Substitutions in a minibinder against an OmpA-like domain

The starting design was an 83-residue helical minibinder that laid its first two helices against an OmpA-like domain-containing protein from Pseudomonadota. Nothing was measured in the lab: the structures were predicted, and each effect was judged from the modelled interface.

Target sequence: MPGTRVDATGCELGREIELPLVNFVTDSDELLPAAAATLDAAVETLRMKPDLAIEVAGHTDSQGLEAYNQKLSQRRAETVRRYLIANGATNNLTVRGYGESEPVADNATAAGRAQNRRVVLRVVSP

Starting design: SEDEKLDLLVYLIDKRFGEAYKYYKKQGLDSEFSEIQDFVEEDQNKIIEELLKKNLSSEEIKKEVYDRFQVLFEKFAEEKKNQ

This is the structural model for those sequences.
Amino acid sequence: MPGTRVDATGCELGREIELPLVNFVTDSDELLPAAAATLDAAVETLRMKPDLAIEVAGHTDSQGLEAYNQKLSQRRAETVRRYLIANGATNNLTVRGYGESEPVADNATAAGRAQNRRVVLRVVSP
Amino acid sequence: SEDEKLDLLVYLIDKRFGEAYKYYKKQGLDSEFSEIQDFVEEDQNKIIEELLKKNLSSEEIKKEVYDRFQVLFEKFAEEKKNQ
Repeated sequence: MPGTRVDATGCELGREIELPLVNFVTDSDELLPAAAATLDAAVETLRMKPDLAIEVAGHTDSQGLEAYNQKLSQRRAETVRRYLIANGATNNLTVRGYGESEPVADNATAAGRAQNRRVVLRVVSP
Repeated sequence: SEDEKLDLLVYLIDKRFGEAYKYYKKQGLDSEFSEIQDFVEEDQNKIIEELLKKNLSSEEIKKEVYDRFQVLFEKFAEEKKNQ
């Protein structure tokens, strides 16, 4: 109990639902089937926990212009947010593009760049 | 402005990738689609830099993005057919 209420980032904050296949998300009717399945499962979870505040965080690899990547990451996160709302999520969903600033893998390899091209659903408050 | 031109470029290029994905999915090459970003990256960066410098209308930018990315996607498809 003290650990969950004392720390603003407590027990549920910072938990992430990673959506690797949504790196190529466009309009909602053009989503990859695997991305749609992952997002639909996320919607079910979000509907059961409507009080969670969620950041939809967009990320790119490190290739190309930083200013371009910033806007791309923002746009892709916004597309994911629209999909979640359209399919029944009622949570507070904020969007933030991180561009290339938060890699999770080695940008020097194709496999690492693919991992960095992602949208993540982050629980930002209980 | 340059910021508005960047917004337009992001929109147009992302739309072209979505269209390319639909094309590759119909041909059963959707697993290869993850490779297309690395394949076009250098040329994409050059195109973006060139279009940012030019004094082009929105319609001219739209045509440039469409035409030049179509060439890149066709080149990628040809290389995958030869493998």

On binder helix 1, Leu6, Val10 and Ile13 covered a target helix spanning Ala67 to Arg75. Beside them, binder Asp3 and Asp7 formed salt bridges with target Lys71, and Asp14 with Arg76. Farther along, binder Tyr21 met target Leu32 and Lys22 paired with Glu30. Helix 2 ran along the target loop from Asp61 to Leu65 and reached Arg113 and Arg117. Each candidate was compared with its parent, the best design up to that point.

The first candidate was F33Y/I48K. Binder Phe33 had no steady target contact, while Ile48 rested against target Leu65 and Tyr68. Predicted binding was reduced. Tyr33 reached target Phe24, but Lys48 kept only Tyr68, and binder Gln37 lost its contact with Arg117. A charged side chain may suit this hydrophobic patch poorly, though the two substitutions were not separated.

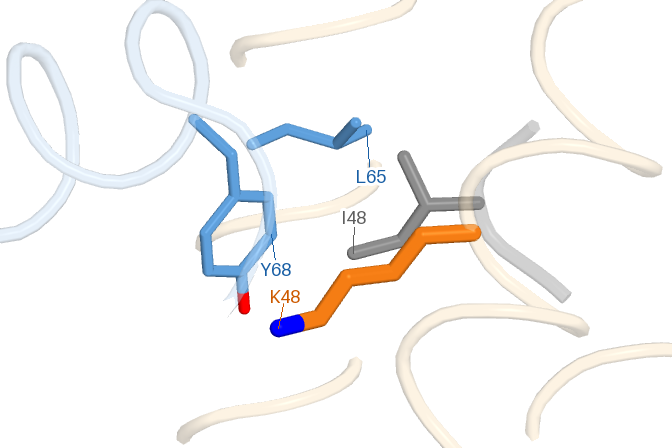
I48K beside target Leu65 and Tyr68, with the old side chain in gray, the new one in orange and target residues in blue. These views use one predicted model apiece and draw its polar contacts as dashes; some don't hold up in repeat predictions, and the text doesn't count them.

N45K replaced a helix 2 asparagine that lay against target Gly64. Predicted binding was unchanged. The lysine only grazed Gly64, so its extra length and charge apparently found little use.

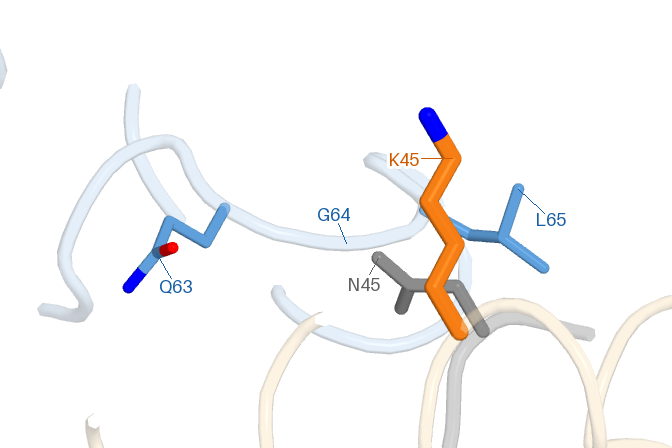
N45K with target Gln63, Gly64 and Leu65.

D3E/L6M altered binder Asp3, which paired with target Lys71, and Leu6, which touched Ala67 and Lys71. Computed binding stayed about level. Glu3 kept the salt bridge, and Met6 met Tyr68 and Lys71. Both substitutions preserved the original chemistry, which probably explains the tolerance.

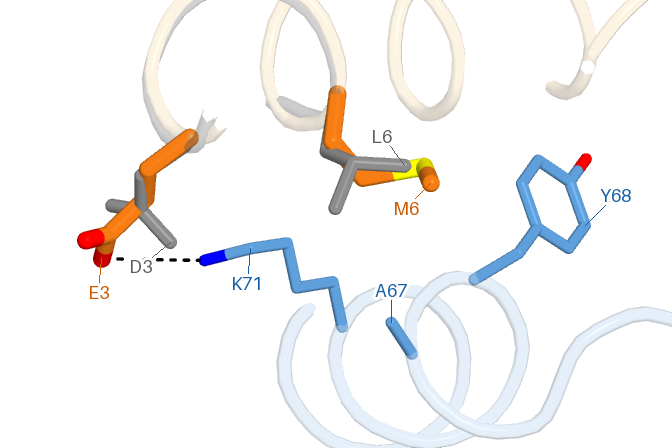
D3E and L6M with target Ala67, Tyr68 and Lys71.

E41A shortened a binder glutamate that touched target Gln63 and sat close to Asp61. The substitution was computed to be favorable, and this candidate became the parent. Ala41 still touched Gln63 but placed no negative charge near Asp61. Relief of that repulsion is the likely reason, and alanine also suits a helix well.

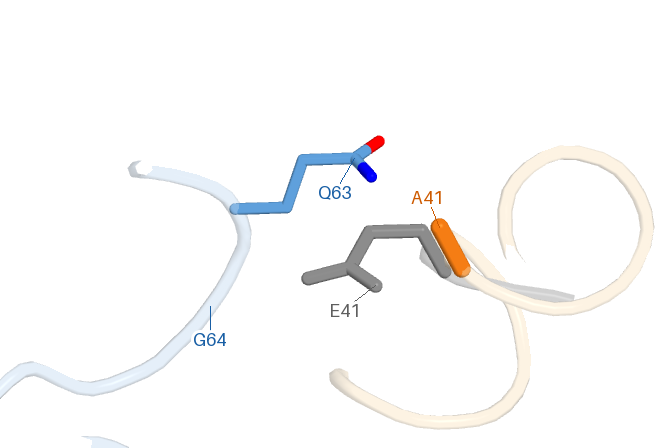
E41A with target Gln63 and Gly64.

Y11K/N45K came next. Binder Tyr11 lay against target Arg75, and in this parent Asn45 only brushed Gln63, Gly64 and Leu65. Predicted binding was improved, and both lysines were carried forward with Ala41. Lys11 kept the Arg75 contact, while Lys45 settled against Gly64 and Leu65. That closer fit may have helped, since lysine's long hydrocarbon stem can cover nonpolar surface. However, N45K had been neutral in the starting design and Y11K was not tried alone, so the gain belongs to the pair.

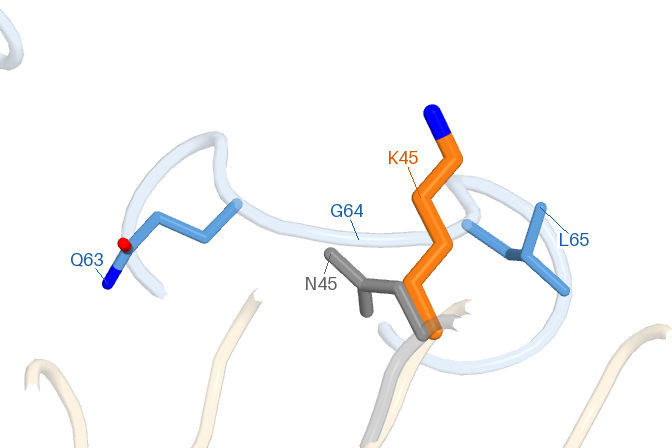
N45K, from the Y11K/N45K candidate, with target Gln63, Gly64 and Leu65.

L9W enlarged a helix 1 leucine that made only glancing contact with target Tyr68. Computed binding went down sharply. Trp9 was just as marginal to the interface, and binder Asp14 lost its contact with Leu72. These small changes do not explain so large a drop, although the bulky ring may have disturbed how helix 1 sat.

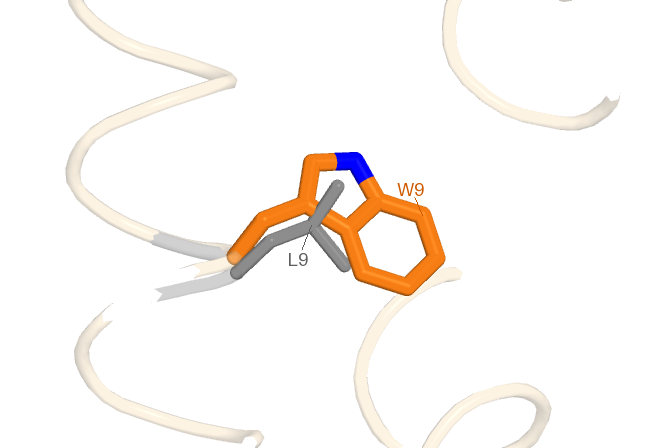
L9W, with no target residue close enough to be drawn.

K62E reversed a charge on binder helix 3, at a position with no steady target contact. The candidate was predicted to bind about as well as the parent. Glu62 also stayed clear of the target. A hydrogen bond appeared elsewhere, between binder Ser34 and target Arg117, without evident benefit.

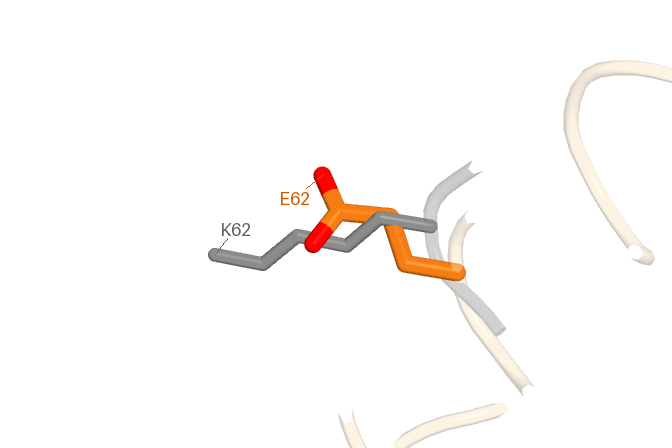
K62E, with no target residue within drawing range.

E19K made the opposite reversal on helix 1, where Glu19 had no lasting partner on the target. It left predicted binding unchanged. Lys19 found no partner either, which probably made the sign of the charge unimportant.

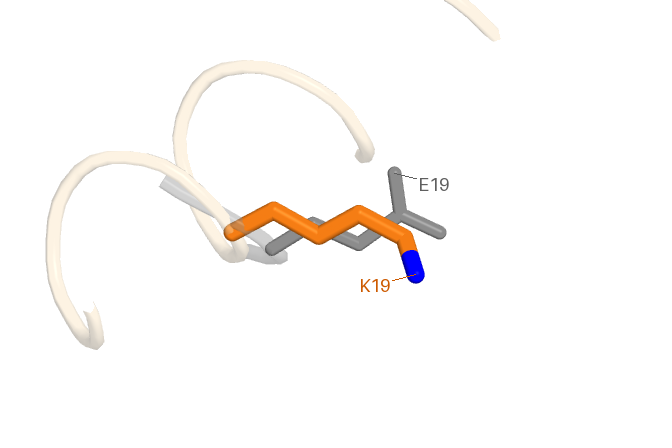
E19K, shown without target residues because none was near enough.

D3M put a nonpolar side chain in place of the binder aspartate paired with target Lys71. This was computed to be unfavorable. Met3 merely skimmed Lys71, and binder Tyr21 lost a contact it had in the parent with target Pro33. Since glutamate had been tolerated here, the missing negative charge and its salt bridge were the likely cause.

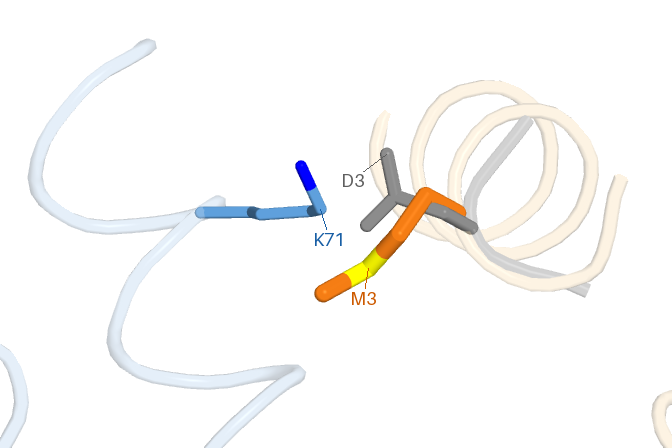
D3M with target Lys71.

S34N/V71P changed binder Ser34, which lightly touched target Arg117, and Val71, which lay off the interface on helix 3. Computed binding held steady. Asn34 was joined to Arg117 by a hydrogen bond involving the backbone, and Pro71 made no steady contact. Proline usually strains a helix, so this result is weak grounds for using it.

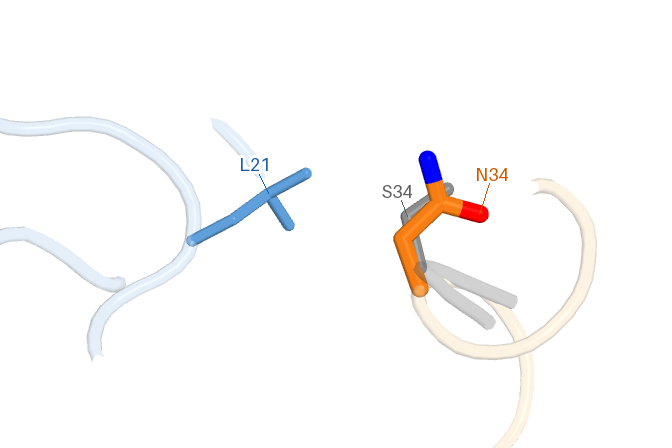
S34N with target Leu21.

D7V/D14I replaced two aspartates on binder helix 1. Asp7 lay against target Lys71 and formed a salt bridge with it, while Asp14 touched Val25 and Leu72 and paired with Arg76. The candidate was predicted to bind far worse. It could not be placed on the target with confidence, so its contacts could not be read. Losing both charge pairs against this basic helix is a plausible cause, but the share of each substitution is unknown.

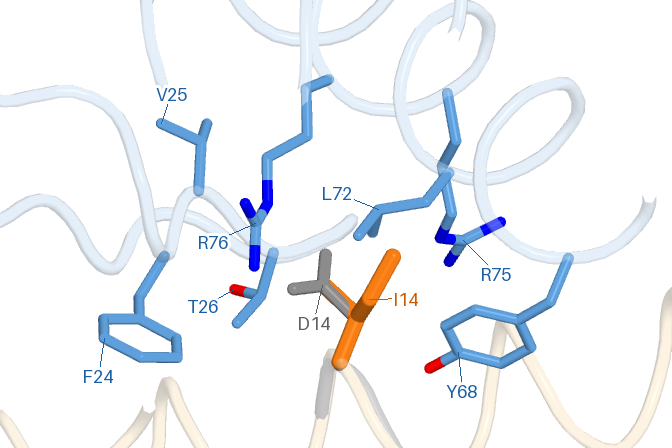
D14I laid onto the parent's pose, with nearby target residues including Val25, Leu72 and Arg76.

F33Y/S34N combined two substitutions on helix 2. In this parent, binder Phe33 rested on target Leu32 and Ser34 brushed Arg117. Predicted binding was essentially unchanged. Asn34 hydrogen-bonded to Arg117, but Tyr33 had only faint contacts with Asn23 and Phe24, and binder Tyr21 lost Pro33. Gains and losses may have cancelled. Tolerance of Tyr33 here also hints that I48K caused the first candidate's decline, though the backgrounds differed.

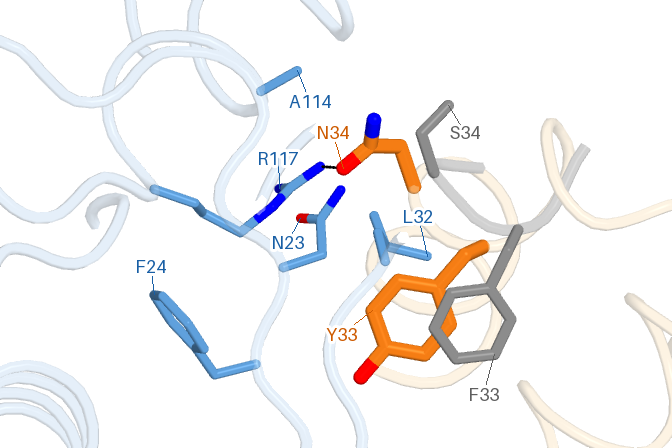
F33Y and S34N with target Asn23, Phe24, Leu32, Ala114 and Arg117.

E19K/A77V involved binder positions on helices 1 and 3, neither in steady contact with the target. The pair was computed to be neutral. Both new side chains remained off the interface, consistent with the result for E19K alone.

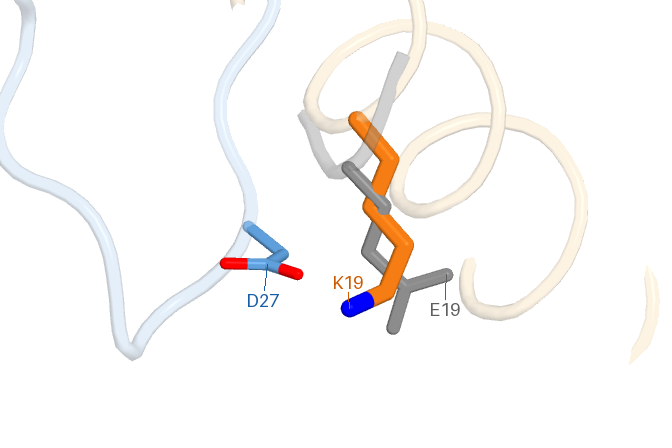
E19K with target Asp27.

Q27E added a negative charge on binder helix 1, where Gln27 made no regular target contact. Computed binding stayed near the parent's level. Glu27 gained no contact and was presumably too far from the target to matter.

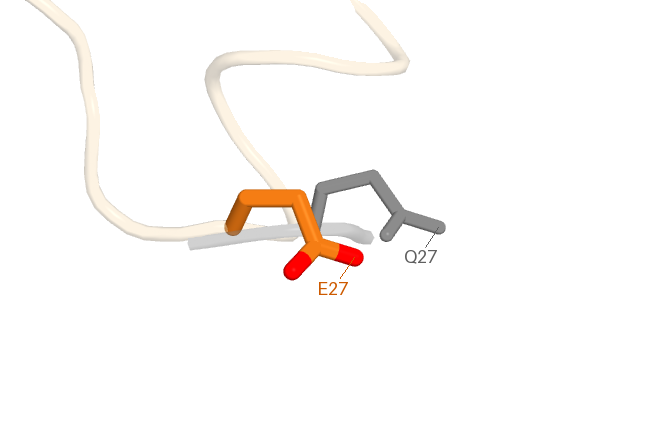
Q27E, with no target residue near enough to show.

D3Q/L9W changed binder Asp3, the partner of target Lys71, and Leu9, at the edge of Tyr68. Predicted binding was greatly reduced, and the model gave no reliable placement of the binder. Neutral glutamine cannot form a salt bridge and may have added to the loss, but L9W had already caused a large drop by itself.

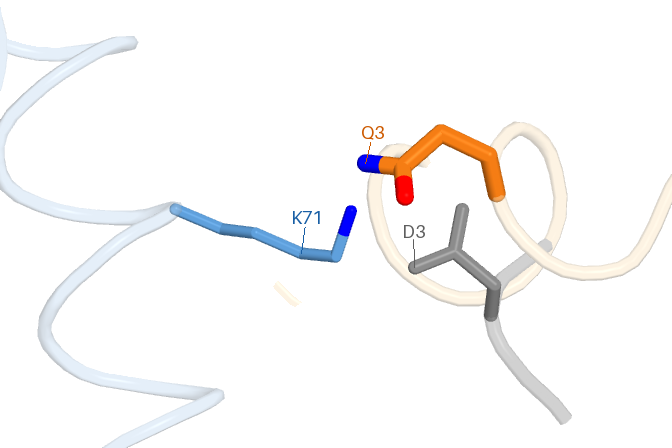
D3Q laid onto the parent's pose, with target Lys71.

D67E lengthened a helix 3 aspartate that had no steady target contact. Predicted binding was unchanged. Glu67 kept the same charge and stayed away from the target, leaving little reason for an effect.

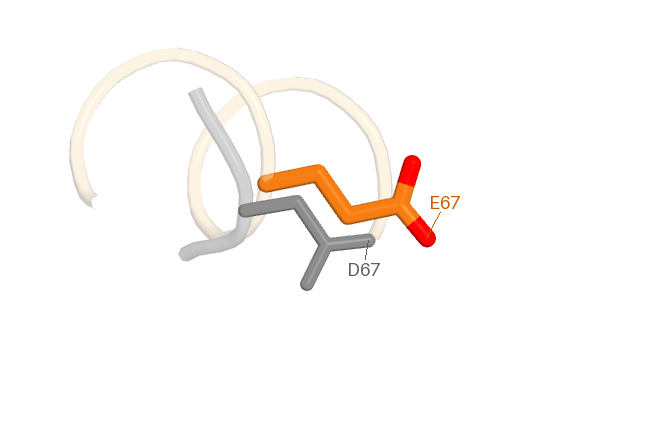
D67E, with no target residue close enough to appear.

The best design overall was Y11K/E41A/N45K. It was predicted to bind better than the starting design, with a confidently modelled interface.

Final design: SEDEKLDLLVKLIDKRFGEAYKYYKKQGLDSEFSEIQDFVAEDQKKIIEELLKKNLSSEEIKKEVYDRFQVLFEKFAEEKKNQ

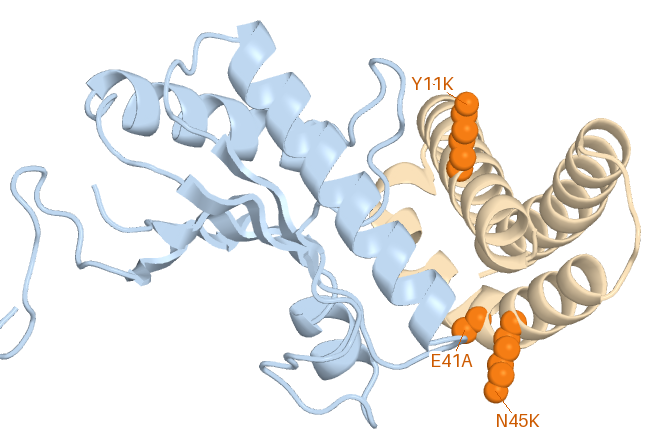
The whole final complex, with the target in pale blue, the binder in pale orange and the side chains changed by Y11K/E41A/N45K as orange spheres.

For this target, the predictions favored a nonpolar strip bordered by acids on binder helix 1. Leu6, Val10 and Ile13 covered the surface around target Tyr68, with methionine tolerated at position 6. Asp or Glu at position 3 and Asp7 paired with target Lys71, and Asp14 with Arg76, though positions 7 and 14 were tested only together. On helix 2, the predictions favored a small neutral residue at position 41 near target Asp61 and, less certainly, a hydrophobic one at position 48 against Leu65 and Tyr68. Lysines at 11 and 45 were favored as a pair.

Binder Tyr21 and Lys22, which met target Leu32 and Glu30, and Asp38, which linked Gln63, Arg113 and Arg117, were part of the modelled interface but were never varied. The predictions argued against removing the helix 1 acids that face Lys71 and Arg76, putting tryptophan at position 9, or restoring glutamate at position 41. Substitutions tried at positions 19 and 27 and on helix 3 brought no predicted gain.